# Changing a minibinder against an arsenate reductase family protein

The target is an arsenate reductase family protein from Arcobacteraceae.

Target sequence: MKMYGIKTCASVKKAKAFFDENNISYEFIDLNKTPVNKDKIEKWQNFTPAASMLNPRSKSYRDLGLKDKKVTNKKAVSLIENDNGILKRPVIEHGLNGEEKFTIGFNEKEYNDTFLN

Starting binder: GFDFNFNFDFDFDYGYGDVVGAEEAELIRNPEDLEEYYDFQLYMYRNYPHLFDPEEVRFIEYLRLLLERLRAQ

In silico complex, binder last:
Amino acid sequence: MKMYGIKTCASVKKAKAFFDENNISYEFIDLNKTPVNKDKIEKWQNFTPAASMLNPRSKSYRDLGLKDKKVTNKKAVSLIENDNGILKRPVIEHGLNGEEKFTIGFNEKEYNDTFLN
Amino acid sequence: GFDFNFNFDFDFDYGYGDVVGAEEAELIRNPEDLEEYYDFQLYMYRNYPHLFDPEEVRFIEYLRLLLERLRAQ
């Protein structure tokens, strides 16, 4: 299981604490050190549209003025590849090669349903 | 409101620019949000110290110092 995020993100800390309390092992991938590329983002599109991966509260989202604009999935992939800071966090890949389960953002009910069943 | 971006960019030149997420940068825009964010990080460190590397511990201290500067204005 892989967790993608930024160490200081509150949602990432909450997710790490959830896995720790439940004795669930994961590999943390720091997006500031090891950014994801287009190929990874396109694989994540099997679970959710790339436009939905954009964090509207991020500095990058605000600086680009995206609040009142339609963003295509193709453009969203490019935006995420150019600055992973725009991505909602954490992203969890679970199962062999990340093919079985995917979550984006921290939600305790979703985590209970996804990782504790 | 407090314009955190001018002061925060200066401090990021000392190695903290890579650890602050974009969402957290928004929370630091005013002293009340910064205090809440600092209290959260401190709570997490006290309860889950093994989840923090030395850089993350130094970041908590940086937040404390920043909060003290804002309160002294």
């Amino acid at each position: 299981m892989k967790m993608y995020g930024i160490k200081t993100c509150a949602s990432v800390k909450k997710a790490k604490a959830f896995f720790d309390e439940n004795n669930i092992s994961y590999e943390f991938i720091d997006l500031n050190k090891t950014p994801v590329n287009k190929d990874k983002i396109e694989k994540w599109q099997n679970f959710t549209p790339a436009a939905s991966m954009l964090n509207p509260r991020s500095k990058s989202y605000r600086d680009l003025g995206l609040k009142d604009k339609k963003v295509t999935n193709k453009k969203a992939v490019s935006l995420i590849e150019n600055d992973n800071g725009i991505l909602k966090r954490p992203v969890i890949e679970h199962g062999l090669n990340g093919e079985e389960k995917f979550t984006i953002g921290f939600n305790e009910k979703e985590y209970n349903d996804t990782f504790l069943n | 409101g407090f314009d955190f971006n001018f002061n925060f960019d200066f401090d990021f030149d000392y190695g903290y620019g890579d650890v602050v997420g974009a969402e957290e940068a928004e929370l630091i825009r005013n002293p009340e949000d910064l205090e809440e964010y600092y209290d959260f990080q401190l709570y997490m460190y006290r309860n889950y110290p093994h989840l923090f590397d030395p850089e993350e511990v130094r970041f908590i201290e940086y937040l404390r110092l920043l909060l003290e500067r804002l309160r002294a204005q």

All structures and binding effects here are model predictions, and experiments might show something different.

## Both helices and the loop between them

Q: The first mutant changes the binder's E to Y at position 24 and E to Q at position 55. E24, in helix 1, rests against target C9, and E55, in helix 2, forms a salt bridge with target K7. What happens?

A: The modelled interaction gets weaker. Neither new residue keeps a steady contact, the binder shifts, and its Y37 and Q41 lose their hydrogen bonds to the backbone of target T8. Losing the charge facing K7 may contribute. The starting design remains the running best.

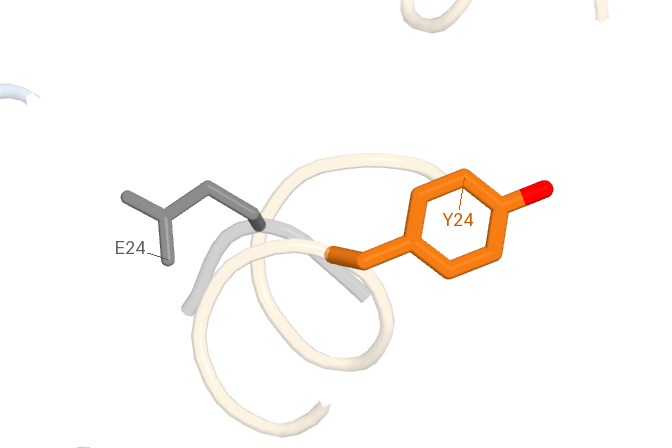
E to Y at position 24, with the old binder laid onto the new pose, the old side chain gray and the new one orange; target residues, blue in close-ups, are too distant to be drawn. These views use one predicted model apiece and draw its polar contacts as dashes; some don't hold up in repeat predictions, and the text doesn't count them.

Q: In the connecting loop, L51 lies against target K16 and A17, and F52 against target K13. What follows from L to Y at position 51 and F to Q at position 52?

A: Predicted binding diminishes sharply, and the model cannot place the binder reliably. Both side chains become more polar, which probably suits neither alanine nor the hydrocarbon stems of lysines.

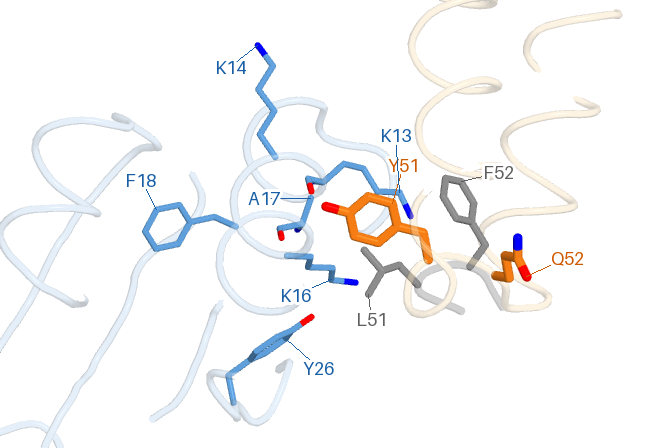
L to Y at position 51 and F to Q at position 52, laid onto the earlier pose, near target K13, K16 and A17.

Q: R29, in helix 1, has no lasting contact, while loop residue Y48 covers target A17 and E21 and hydrogen-bonds to E21. How do R to E at position 29 and Y to V at position 48 fare?

A: They are predicted to diminish binding. Neither new residue engages the target, and the pose moves, bringing binder E24 and L27 against target K59. Valine is probably too short to replace the ring.

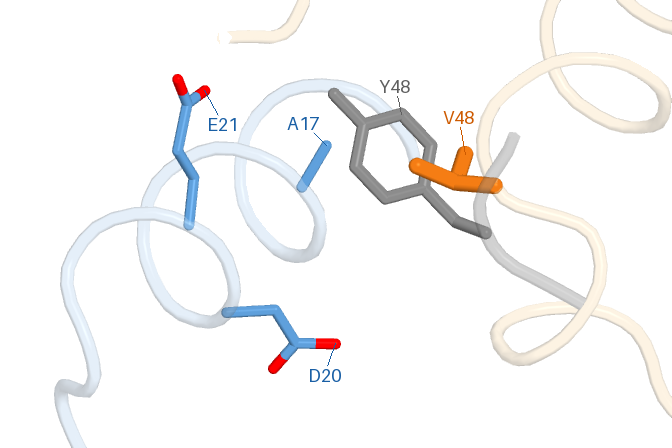
Y to V at position 48, with target A17, D20 and E21.

## Facing target K7 and K13

Q: F40, in helix 1, nestles among target A10, K13 and K14, and E55 pairs with target K7. What about F to A at position 40 with E to N at position 55?

A: The modelled interaction gets much weaker, with no dependable pose. A large nonpolar surface and a negative charge disappear together, so either could be responsible.

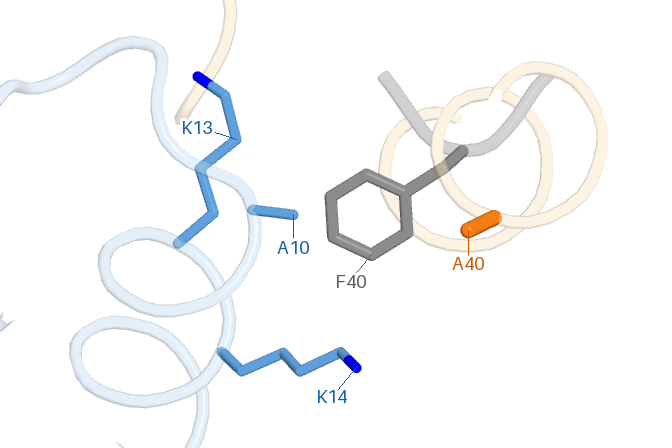
F to A at position 40, with target A10, K13 and K14.

Q: E56, in helix 2, leans on target K7 and forms a salt bridge with target K13. What comes of E to W at position 56, plus R to F at position 29, which has no steady partner?

A: This mutant is predicted to diminish binding, and its placement is uncertain. Tryptophan is bulky and uncharged, plausibly a poor match for two lysines.

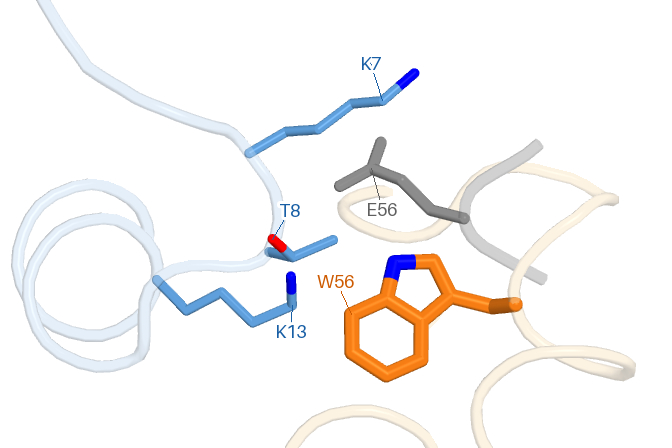
E to W at position 56, with target K7, T8 and K13.

Q: Loop residue D53 forms a salt bridge with target K7, and E56 touches both K7 and K13. Take D to E at position 53 and E to F at position 56. How does the binder respond?

A: Predicted binding drops steeply, and no convincing pose emerges. Position 53 keeps its charge, which casts suspicion on position 56, though the longer acid could also fit badly.

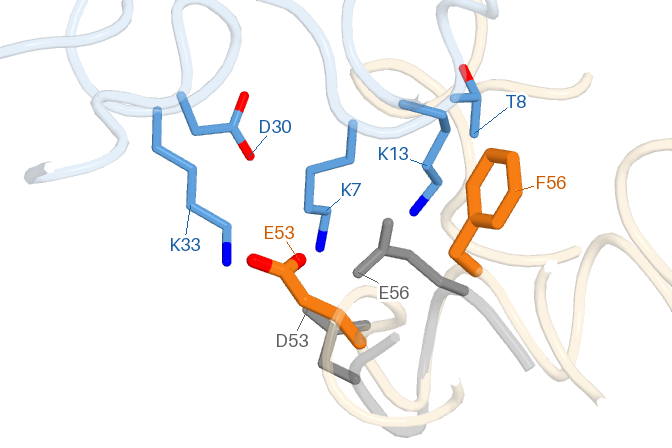
D to E at position 53 and E to F at position 56, laid onto the earlier pose, near target K7, T8 and K13.

Q: F52 lies along target K13, and E55 pairs with target K7. What do F to A at position 52 and E to K at position 55 do?

A: The modelled interaction becomes far weaker, without a trustworthy pose. Alanine offers little surface, and the new lysine probably repels K7.

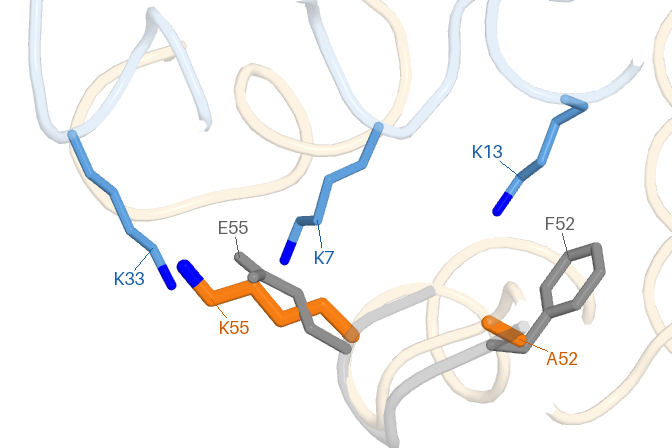
F to A at position 52 and E to K at position 55, laid onto the earlier pose, near target K7, K13 and K33.

## The N-terminal loop, helix 1 and target K7

Q: Neither N5, in the N-terminal loop, nor E36, in helix 1, holds a contact. What is the effect of N to D at position 5 and E to R at position 36?

A: The pair is predicted to boost binding and becomes part of the running best. The pose shifts, but neither new residue steadily touches the target, so the contacts do not explain the gain.

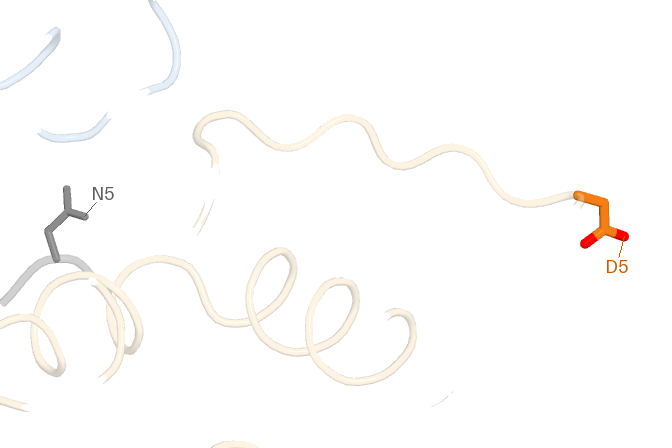
N to D at position 5, with the old binder laid onto the new pose and no target residue close enough to draw.

Q: Q41, in helix 1, hydrogen-bonds to the backbone of target T8, and D53 pairs with target K7. What about Q to N at position 41 and D to Y at position 53?

A: Predicted binding diminishes greatly, and the binder finds no reliable position. Asparagine may be too short to reach T8, and tyrosine cannot form the salt bridge.

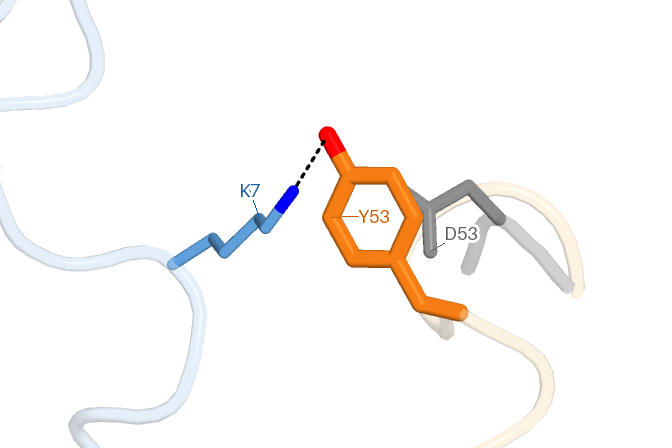
D to Y at position 53, with target K7.

Q: In the running best, loop residue E23 only grazes target K59, and P31, in helix 1, has no stable contact. What follows from E to D at position 23 and P to F at position 31?

A: The modelled interaction gets stronger, and both changes carry forward. Neither new residue holds a contact, but binder F10 now meets target A10, and binder E26 pairs with target R62. The effect seems indirect; replacing proline might let the helix settle differently.

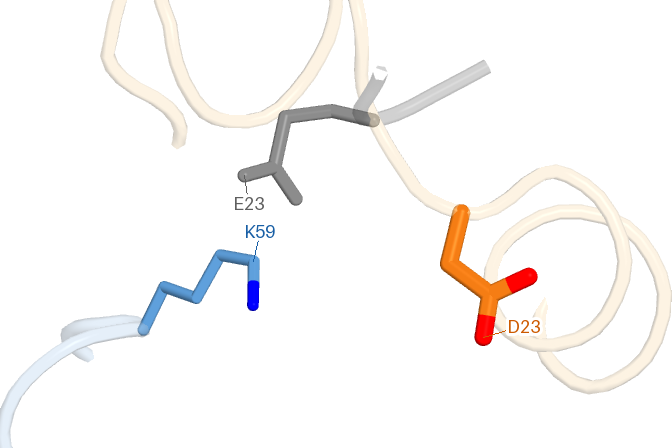
E to D at position 23, with target K59.

Q: Loop residue G21 and helix 1 residue D39 both lack steady partners. How do G to N at position 21 and D to F at position 39 fare?

A: Predicted binding is essentially unchanged, and both positions still lack partners. The running best stays as it is.

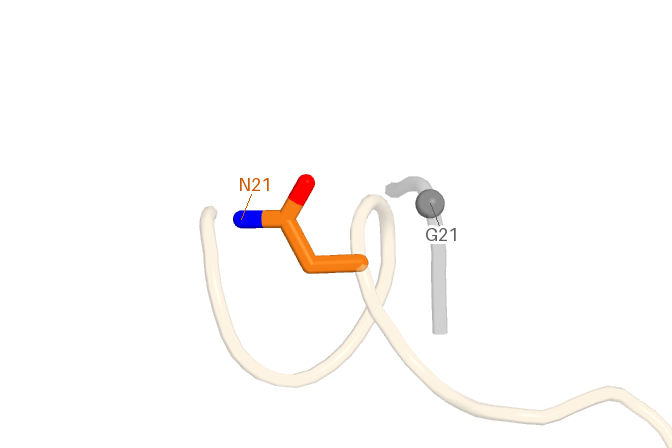
G to N at position 21, with no target residue close enough to draw.

## Aromatic contacts and their neighbors

Q: Loop residue Y14 brushes target T8, C9 and R89, while Y48 lies on target A17 and E21. What happens with Y to F at position 14 and Y to R at position 48?

A: The modelled interaction gets weaker. F14 just brushes T8, and R48 keeps A17 and forms a salt bridge with E21. However, the pose shifts, and binder D13 loses backbone hydrogen bonds with target R57 and R89. Those losses may outweigh the new charge pair.

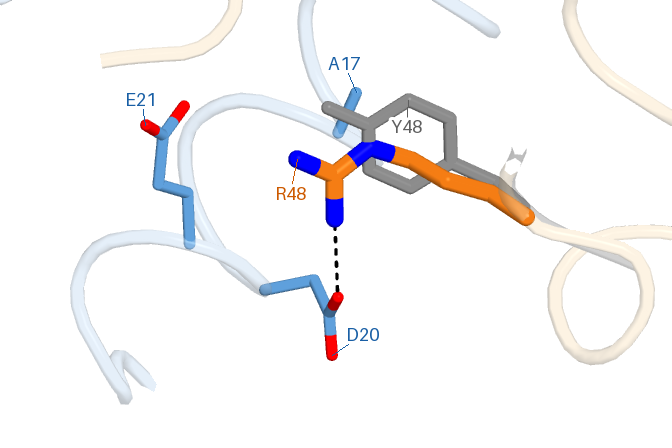
Y to R at position 48, with target A17, D20 and E21.

Q: F40 touches target A10, K13 and K14, and F52 also touches K13. What comes of F to N at position 40 and F to V at position 52?

A: They are predicted to diminish binding severely. N40 retains only A10, V52 loses its hold, and the N-terminal loop gives up contacts with target N55, R57 and R62, though others form elsewhere. Smaller side chains probably cannot cover the stem of K13.

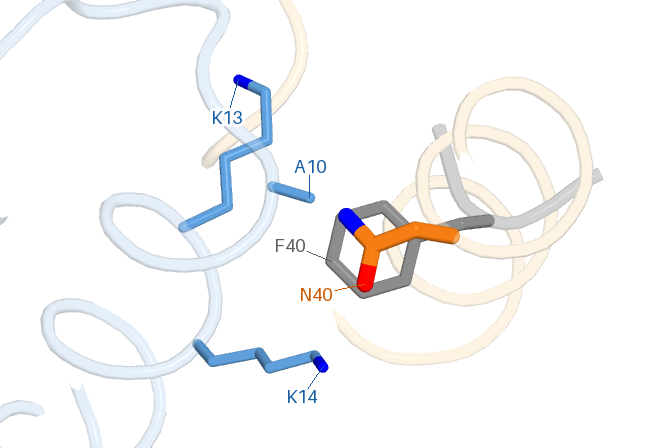
F to N at position 40, with target A10, K13 and K14.

Q: Y37, in helix 1, hydrogen-bonds to the backbone of target T8, and E56 pairs with target K13. What about Y to R at position 37 and E to A at position 56?

A: The modelled interaction gets much weaker. R37 finds no steady partner, A56 hardly reaches K13, and binder Q41 also releases T8. New contacts elsewhere apparently cannot replace these anchors.

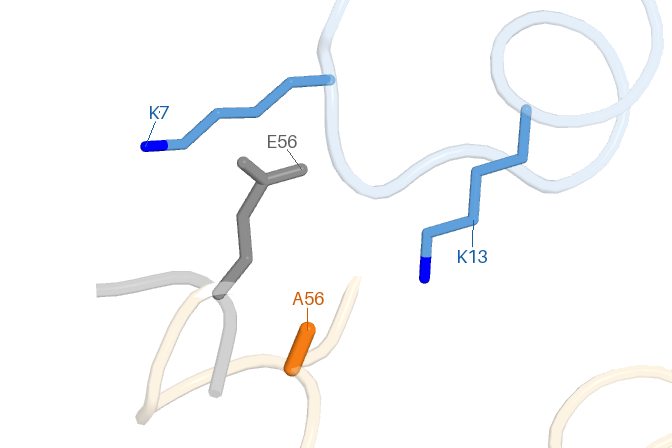
E to A at position 56, with target K7 and K13.

Q: Loop residue F4 rests on target K14, and Y48 hydrogen-bonds to target E21. What do F to Y at position 4 and Y to F at position 48 do?

A: Predicted binding diminishes. Both rings keep their packing, but the hydrogen bond to E21 goes. Either the added hydroxyl or the removed one could be the cause.

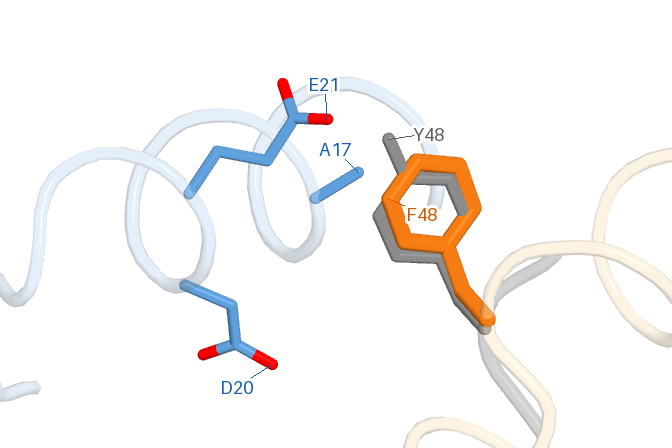
Y to F at position 48, with target A17, D20 and E21.

Q: Loop residue D18 lies against target K59, and E56 spans target K7 and K13. How do D to F at position 18 and E to M at position 56 fare?

A: The pair is predicted to diminish binding greatly. F18 loses K59, and M56 touches target K7 and T8 but has no salt bridge to K13. The pose shifts, and binder F10 and F12 lose contacts. Both lysines may prefer acidic partners.

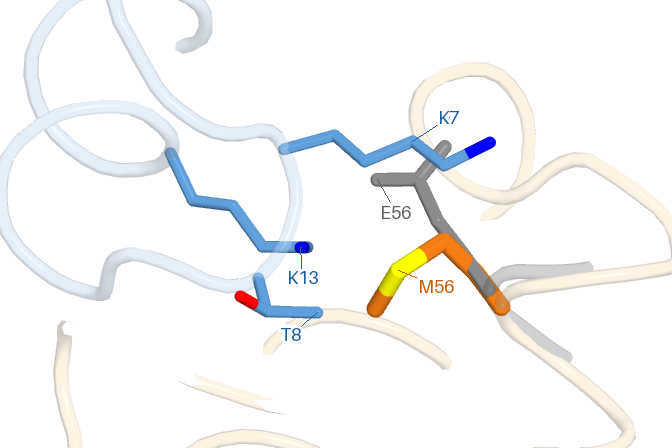
E to M at position 56, with target K7, T8 and K13.

Q: Y48 hydrogen-bonds to target E21, and E55 pairs with target K7. What if Y to F at position 48 comes with E to D at position 55?

A: The modelled interaction stays about the same, so the running best stands. F48 still covers target A17 and E21, and D55 keeps the salt bridge. The hydroxyl at 48 therefore looks dispensable, pointing to position 4 in the earlier loss, unless D55 compensates here.

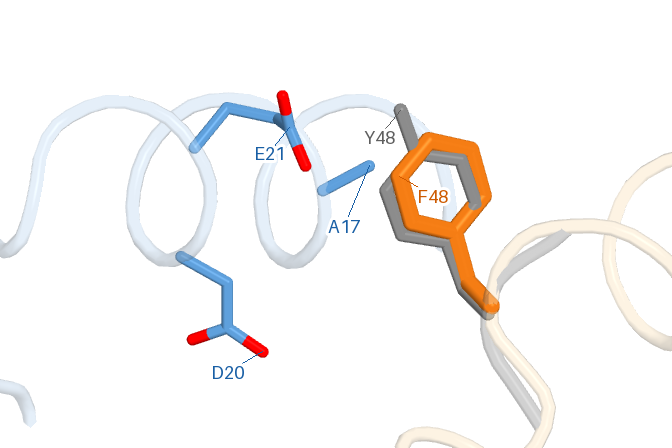
Y to F at position 48, shown beside target A17, D20 and E21.

Q: Y37 and Q41 both hydrogen-bond to the backbone of target T8. What follows from Y to Q at position 37 and Q to A at position 41?

A: Predicted binding falls sharply. Both bonds vanish, the pose shifts, and the N-terminal loop loses contacts with target N55, R57 and R62. The original pair probably helps align the whole binder.

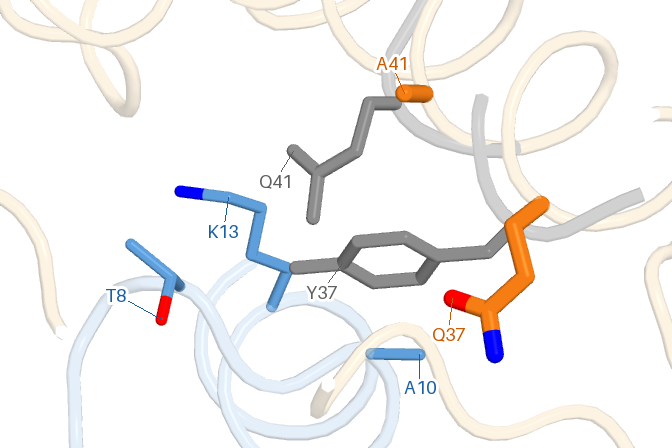
Y to Q at position 37 and Q to A at position 41, with target T8, A10 and K13.

## What the target asks of a binder

The best design combines N to D at position 5, E to D at position 23, P to F at position 31 and E to R at position 36. Its modelled interaction is far stronger than the starting design's, and its interface is predicted with confidence.

Final binder: GFDFDFNFDFDFDYGYGDVVGADEAELIRNFEDLERYYDFQLYMYRNYPHLFDPEEVRFIEYLRLLLERLRAQ

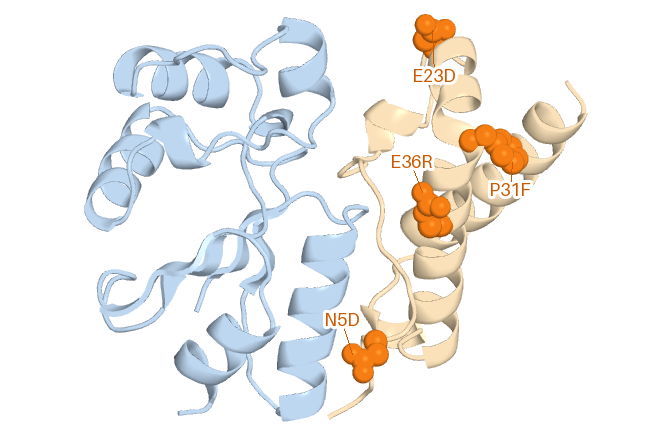
The whole final complex, with the target pale blue, the binder pale orange and side chains that differ from the start as orange spheres.

Because the changes come in pairs, each position's role is an inference. The predictions favor acids at binder positions 53, 55 and 56, facing target K7 and K13, with either E or D at 55. They favor large nonpolar side chains at 40, 51 and 52 against target A10, K13, K14, K16 and A17, and an aromatic ring at 48 over A17 and E21. Y37 and Q41 supply hydrogen bonds to the backbone of target T8.

In the binder's N-terminal loop, the favored design has F4 on target K14, F10 on A10, F12 on R62, D18 on K59, and D13 engaging N55, R57 and R89.

The predicted gains come from positions with little or no direct contact. The models argue against shrinking the central rings, removing or reversing the charges facing K7 and K13, and shortening the side chains that reach T8.